Designing a minibinder for the flagellar biosynthesis protein FlgN

The starting design is a 76-residue minibinder with two short strands and two helices. Its second helix lies along the helices of the target, FlgN from the Bacteroidota/Chlorobiota group, and supplies most of the interface. Every structure and binding outcome here is a prediction drawn from modeled complexes, and none is measured.

Target sequence: MSIPNLIELLLKQRENLKRLLDNARKKQKALVANNRELLDECIKDEQRLILAVQNAESGRLQVIKEINREQGFEENEFRLAKLTANLGEVLTNEAKEAIIKSERAIRIFIEEISHTNNQNMFLIQHSKQFIDTTLKAVFGANNKSILDRKV

Starting design: MEFKKEFFSIGGYEVPGLFGFDEELEEKAKELLKKIVEAIDDDSDEDEIKELFKEFLKVYHKGMNNFLDYLLSSLD

Computed backbone of the complex, before any changes:
Amino acid sequence: MSIPNLIELLLKQRENLKRLLDNARKKQKALVANNRELLDECIKDEQRLILAVQNAESGRLQVIKEINREQGFEENEFRLAKLTANLGEVLTNEAKEAIIKSERAIRIFIEEISHTNNQNMFLIQHSKQFIDTTLKAVFGANNKSILDRKV
Amino acid sequence: MEFKKEFFSIGGYEVPGLFGFDEELEEKAKELLKKIVEAIDDDSDEDEIKELFKEFLKVYHKGMNNFLDYLLSSLD
């Protein structure tokens, strides 16, 4: 049974999203303070954290697919609330609580990330200095060294 | 490659990258990234590169919103 793995991946995703939110808030502080070095750091960390969120989500979908297969549910129904409803009494109360707590936290973090990102994008778009910093952070002079590292 | 992978890269089979939730957005992102890289390589005017990048940031922001909406919907 893959339910403990699902709970572990939800906890990992919750932590990833908290870090992404913290980074978005740090990015906002950097924009308000005109701190270009901190802004550069936040932009690079954002890219790394997005990848971590994508990887944890991929893992969660694989575990849900396994649970659905084992239980005879629709294999490609990945919605968390549908899965928990279909499982019903297969879930202990402890497991139900763990899933609900993670789901609530994840939803709150996503909503706050969206809100903070909207504010940050507005600030960046209205400043030539921040456009330049962001461009350099994304496309920096070290493209060749990045490619060499990946080989 | 790794940071550019986050803009265009495809996760596992079932989780698209930031731009993969909208085919038109993905094509726009690819076009803009190509134009930006070419403009940088050609030593094009800095203002031209910045204008392309401002447009790319709008595409990136939309991609991020799509990804966040996907994550929210996956909880339902």

Mutations always refer to the binder. Each mutant is built on the current lead, which at first is the starting design.

1. Binder L68 rests against target I110, I113 and S114, L33 grazes F139, and E2 and E26 make no steady contact. Would E2D, E26K, L33A and L68V change binding relative to the current lead? Prediction: yes, it weakens. The binder shifts, V68 misses target I113, and A33 loses F139. Shorter side chains probably leave these nonpolar spots less well covered.

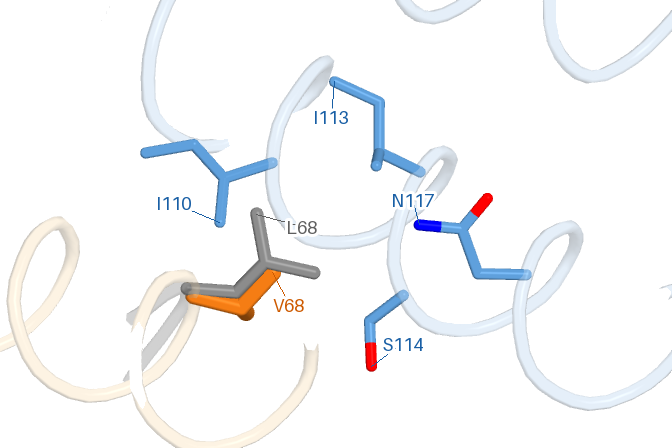
L68V beside target I110, I113, S114 and N117, with the old side chain gray, the new one orange and target residues blue. Only one of the repeated predictions is pictured each time, with dashes for its possible hydrogen bonds; the text goes by what most predictions agree on, which may be fewer bonds.

2. Binder K50 touches target I131 and D132, and K54 touches I131 and hydrogen-bonds to Q125. E14 and P16 only brush the target. Are E14Q, P16S, K50N and K54E likely to hurt the interaction? Prediction: no, it probably stays the same. E54 loses the hydrogen bond, while Q14 gains one to target Q47 in a shifted pose. Neither lysine appears essential.

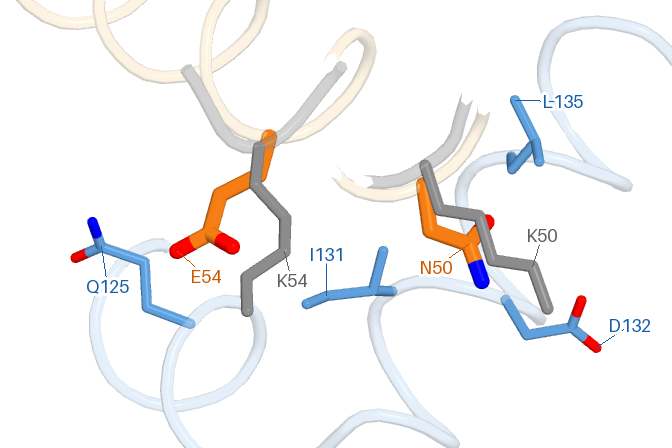
K50N and K54E near target Q125, I131, D132 and L135.

3. Binder I36 contacts target F139, M64 contacts I50, and M1 and K4 are free. With M1E, K4L, I36W and M64Y, is the mutant tighter or looser than the current lead? Prediction: looser. Y64 reaches more of the target, including L20, I113 and N117, but W36 loses F139, and binder F53 leaves V138 and F139. The bulky rings may disturb the fit.

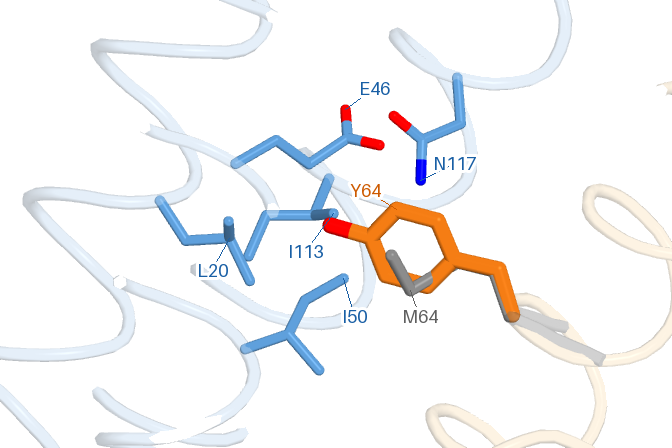
M64Y among target L20, E46, I50, I113 and N117.

4. Binder F3 touches target V138, L18 touches I50, K54 bonds to Q125, and D76 forms a salt bridge with R107. Are F3L, L18V, K54R and D76S an upgrade? Prediction: no, a sideways move. The pose shifts, V18 keeps target I50, and R54 adds hydrogen bonds to Q125. These may offset the lost salt bridge and V138 contact.

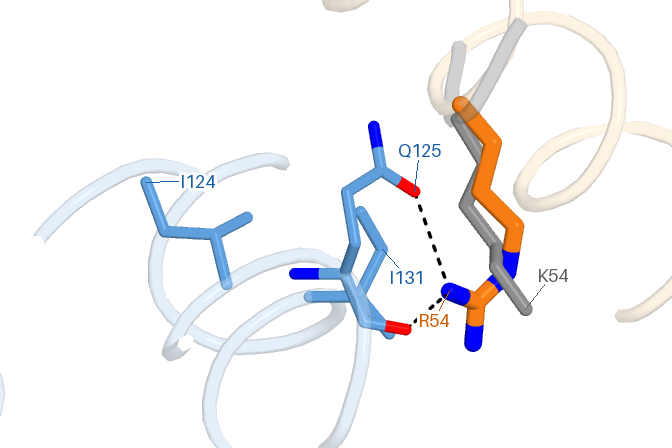
K54R beside target I124, Q125 and I131.

5. Binder I36 and I40 meet target F139, L57 meets M121, and L68 covers I110, I113 and S114. Does a mutant with I36L, I40Y, L57V and L68I bind at least as well as the current lead? Prediction: no, it falls short. Like valine, I68 misses target I113, and binder F53 loses L135, V138 and F139. Shape seems to matter even among hydrophobic residues.

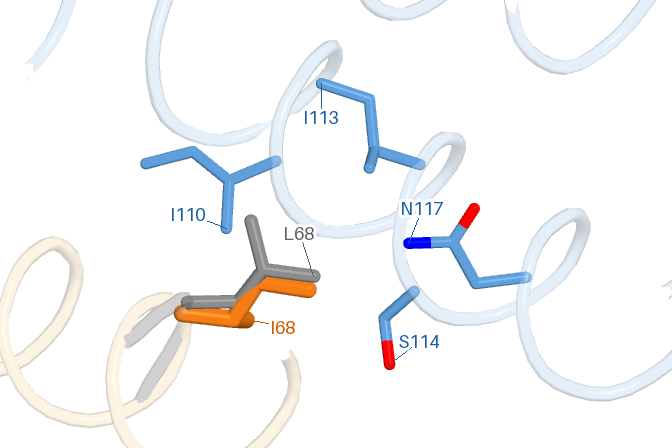
L68I beside target I110, I113, S114 and N117.

6. Binder H61 sits against target N117, N118 and M121, hydrogen-bonding to N118. F3 touches V138, V15 touches E57 and S58, and K4 is free. Would F3V, K4Q, V15N and H61F alter binding? Prediction: yes, it is weaker. F61 still contacts target N117 and M121, but its ring cannot make the hydrogen bond. That may contribute, as may a shift that pulls binder F53 off V138 and F139.

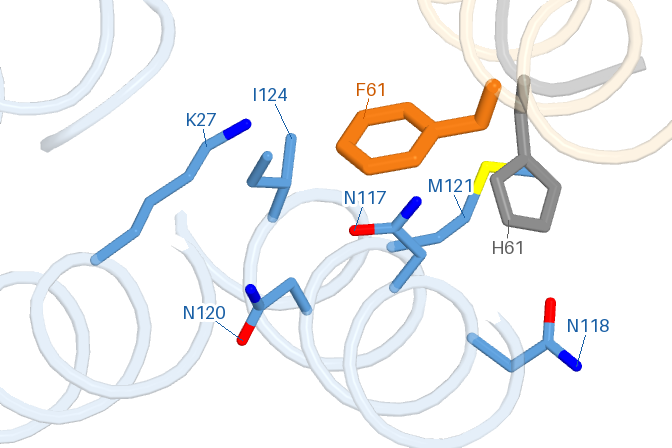
H61F near target N117, N118, N120, M121 and I124.

7. Binder L75 lies against target E103, I106 and R107, with a backbone hydrogen bond to A81. H61 bonds to N118, E14 grazes L61, and E2 is free. Should we expect E2D, E14Y, H61A and L75F to do harm? Prediction: yes, they likely do. The binder shifts, and A61 retains only target M121. F75 reaches L10, R60 and L80 but loses the A81 bond, so either position could be responsible.

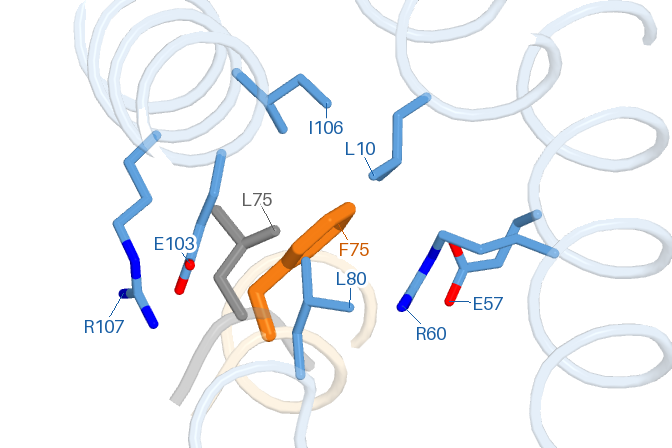
L75F among target L10, R60, L80, E103, I106 and R107.

8. Binder I40 touches target F139, L68 and L71 share I110, and L75 meets I106 and its neighbors. Do I40E, L68K, L71V and L75F give a tighter or a looser binder? Prediction: looser. In a different pose, K68 pairs with target E111 but loses I113, V71 keeps only I110, and E40 lies near the like-charged D132. The new salt bridge apparently cannot repay the lost packing.

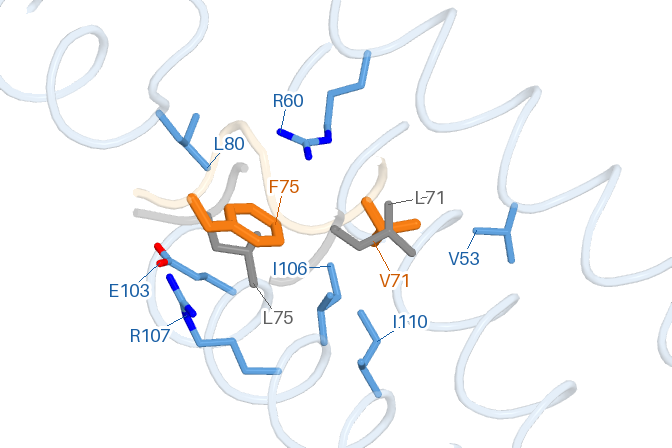
L75F and L71V near target V53, R60, L80, I106 and I110.

9. Binder E6 contacts target Q47 and L51, V15 contacts E57 and S58, E46 lies near D132, and L75 packs against E103, I106 and R107. Are E6H, V15R, E46K and L75E an upgrade? Prediction: no, a downgrade. The pose shifts, and E75 loses the backbone bond to target A81 and sits beside E103. This new repulsion may outweigh the one that K46 removes.

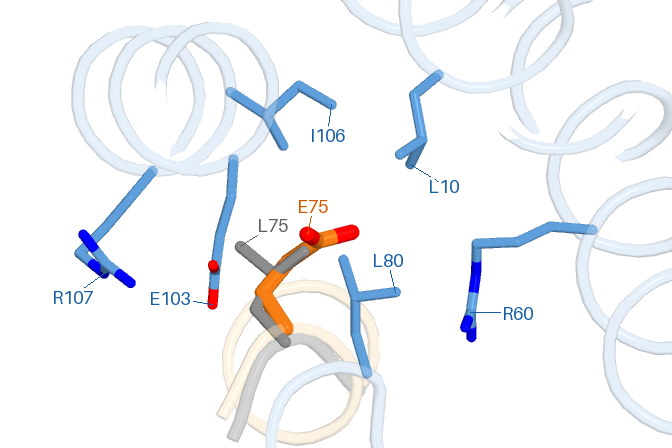
L75E near target L80, E103, I106 and R107.

10. Binder H61 bonds to target N118, M64 touches I50, L68 covers I110, I113 and S114, and E2 is free. Can a mutant with E2K, H61K, M64Q and L68V match the current lead? Prediction: no, it falls far short. The binder shifts, K61 loses target N118, Q64 leaves I50, and V68 keeps only S114. Weakening three successive turns of the helix plausibly explains the large drop.

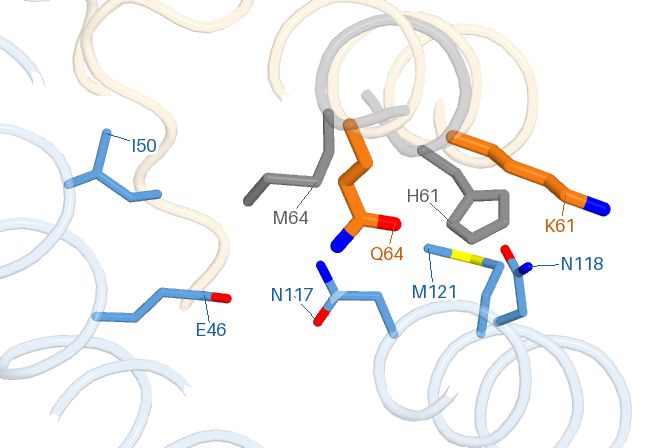
H61K and M64Q near target I50, N117, N118 and M121.

11. Binder E6 and F7 touch target Q47, E6 also touches L51, G17 grazes Q54, and E2 is free. Would E2D, E6G, F7R and G17S make a difference to binding? Prediction: essentially none. Positions 6 and 7 lose most of their contact, while S17 gains a backbone hydrogen bond to target Q54. This end of the binder seems able to resettle at little cost.

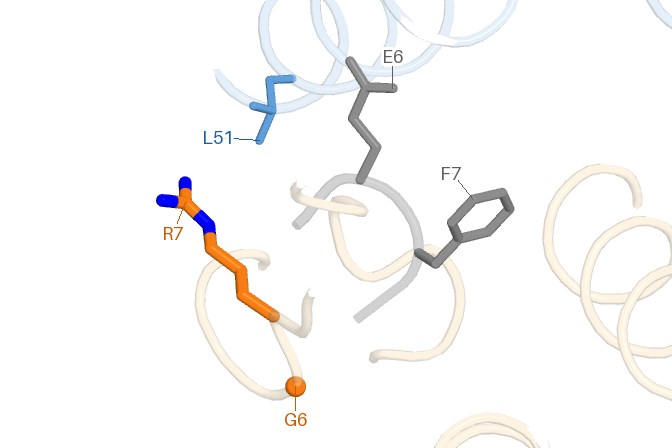
F7R and E6G near target L51, with the old binder laid onto the new pose.

12. Binder F3 touches target V138, E6 touches Q47 and L51, L57 meets M121, and L68 covers I110, I113 and S114. Are F3Y, E6N, L57R and L68Q likely to hurt? Prediction: yes, badly. The pose shifts, R57 lies against nonpolar target M121 and I124, and Q68 misses I113. Burying charged and polar groups on these hydrophobic surfaces is the likely cost.

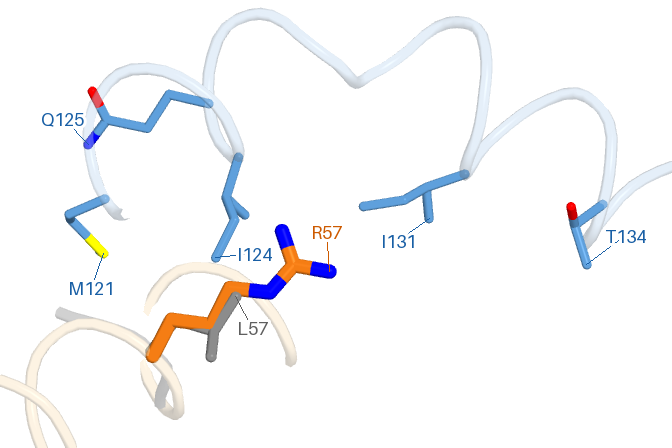
L57R among target M121, I124, Q125, I131 and T134.

13. Binder F3 touches target V138, K54 contacts Q125 and I131, N65 brushes S114 and N118, and Y13 is free. Do F3I, Y13V, K54L and N65Q make binding tighter or looser? Prediction: tighter, and this mutant becomes the current lead. In a shifted pose, V13 hydrogen-bonds to target S58 and contacts L61 and Q62, while L54 rests on Q125. I3 has no steady partner and Q65 only brushes N118. The new strand contacts may help, though no single mutation can be credited.

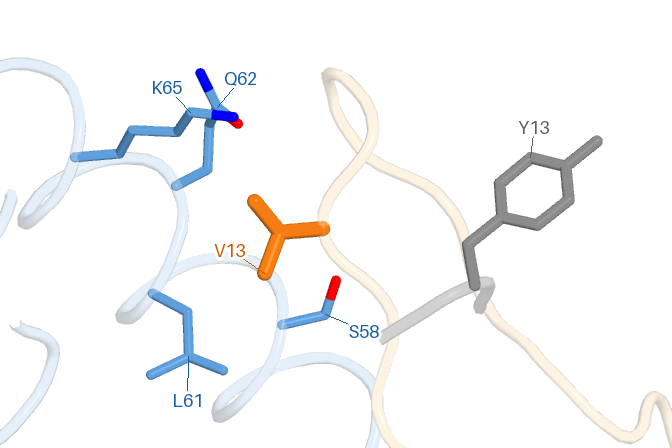
Y13V near target S58, L61, Q62 and K65, with the old binder laid onto the new pose.

14. Binder K50 now forms a salt bridge with target D132, G17 and F19 graze Q54 and K150 respectively, and L25 is free. Are G17V, F19S, L25D and K50A an upgrade? Prediction: yes, and all four carry forward into the current lead. The binder shifts again, V17 and S19 hydrogen-bond to target Q54, and I3 settles on Q54, E57 and S58. A50 gives up the salt bridge and touches K128. The bonds around Q54 may anchor the loop.

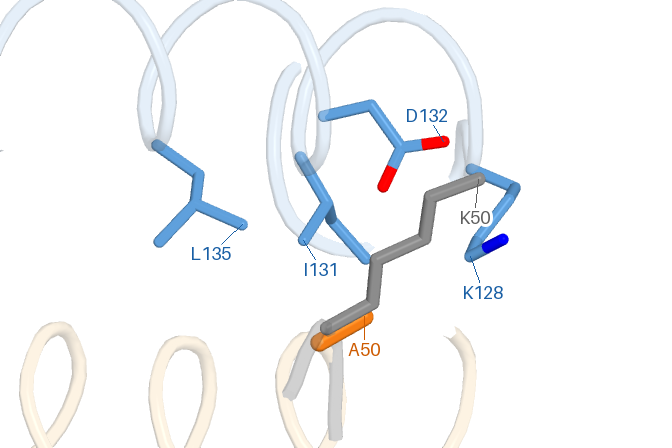
K50A near target K128, I131, D132 and L135.

15. Binder F53 covers target T134, L135, V138 and F139, E46 lies by D132 and K150, and E14 and V15 brush Q47. Does a mutant with E14R, V15A, E46A and F53M hold its own against the current lead? Prediction: yes, it matches, and the lead stays. M53 trades target F139 for I131, and R14 makes backbone hydrogen bonds to Q47 and V138. Flexible, nonpolar methionine seems an adequate substitute here.

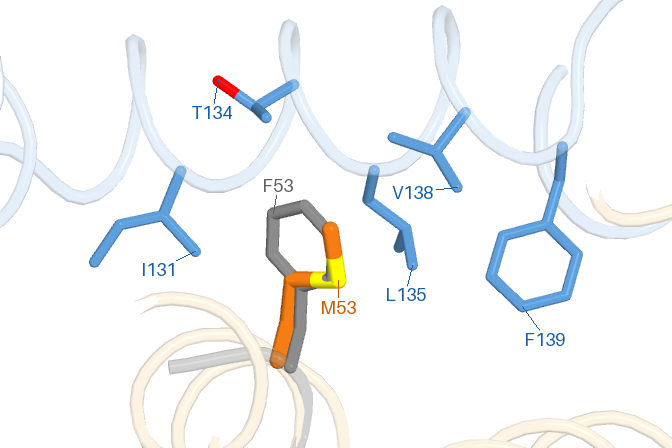
F53M among target I131, T134, L135, V138 and F139.

16. Binder Q65 now hydrogen-bonds to target S114, N117 and N118, H61 to N118, and V17 to Q54, while L54 touches Q125 and I131. Would V17G, L54K, H61N and Q65N change binding? Prediction: yes, it weakens. G17 keeps its backbone bond and K54 regains one to target Q125. But N61 retains only M121 and N65 only N118, suggesting that asparagine is too short to sustain the polar network.

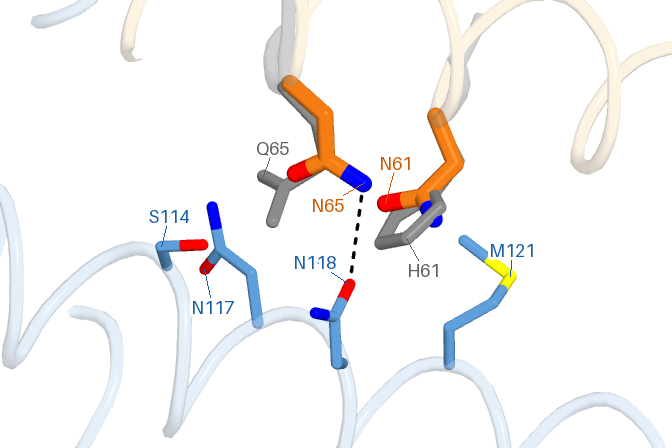
Q65N and H61N near target S114, N117, N118 and M121.

17. Binder F7 touches target L51, D41 grazes N143, D43 forms a salt bridge with R149, and E46 lies by D132 and K150. Are F7M, D41P, D43Q and E46D likely to hurt? Prediction: no, binding probably stays the same. M7 keeps target L51, Q43 loses the salt bridge, and D46 has no steady contact. These peripheral charges seem to contribute little overall.

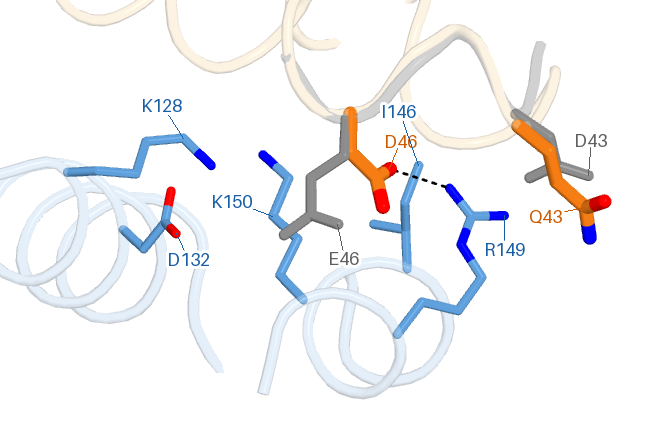
D43Q and E46D near target K128, D132, I146, R149 and K150.

The best design overall is mutant 14, which carries F3I, Y13V, G17V, F19S, L25D, K50A, K54L and N65Q. It is predicted to bind far better than the starting design, with a confidently modeled interface.

Final design: MEIKKEFFSIGGVEVPVLSGFDEEDEEKAKELLKKIVEAIDDDSDEDEIAELFLEFLKVYHKGMQNFLDYLLSSLD

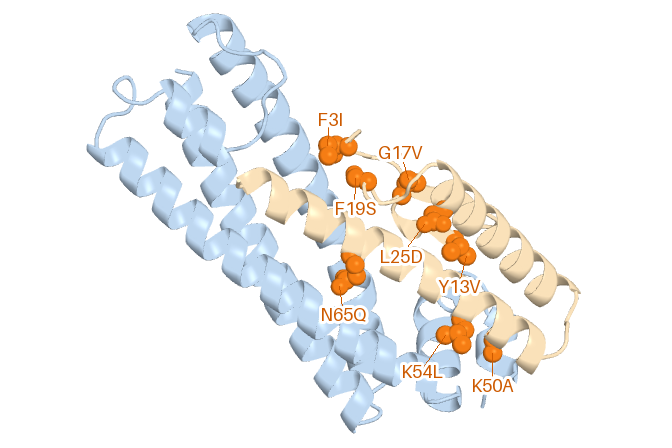
The final complex, with the target pale blue, the binder pale orange and the side chains that differ from the start as orange spheres.

So what does this target want? The predictions favor a long helix with well-fitted hydrophobic side chains: binder F53 or M53 on target L135 and V138, L57 on M121, M64 on I50, L68 on I110 and I113, and L75 on I106. Between them they favor polar side chains with enough reach, H61 and Q65, bonding to the target's S114, N117 and N118 patch. The final model also has binder I36 and I40 on target F139 and a loop, including S19, hydrogen-bonded to Q54.

The predictions are more forgiving of the binder's strands and peripheral salt bridges. They disfavor charged or polar replacements at binder 57, 64, 68 and 75, valine or isoleucine at 68, larger rings at 64 and 75, and loss of the histidine at 61. Because mutations always came in groups, each of these preferences is an inference from patterns across mutants.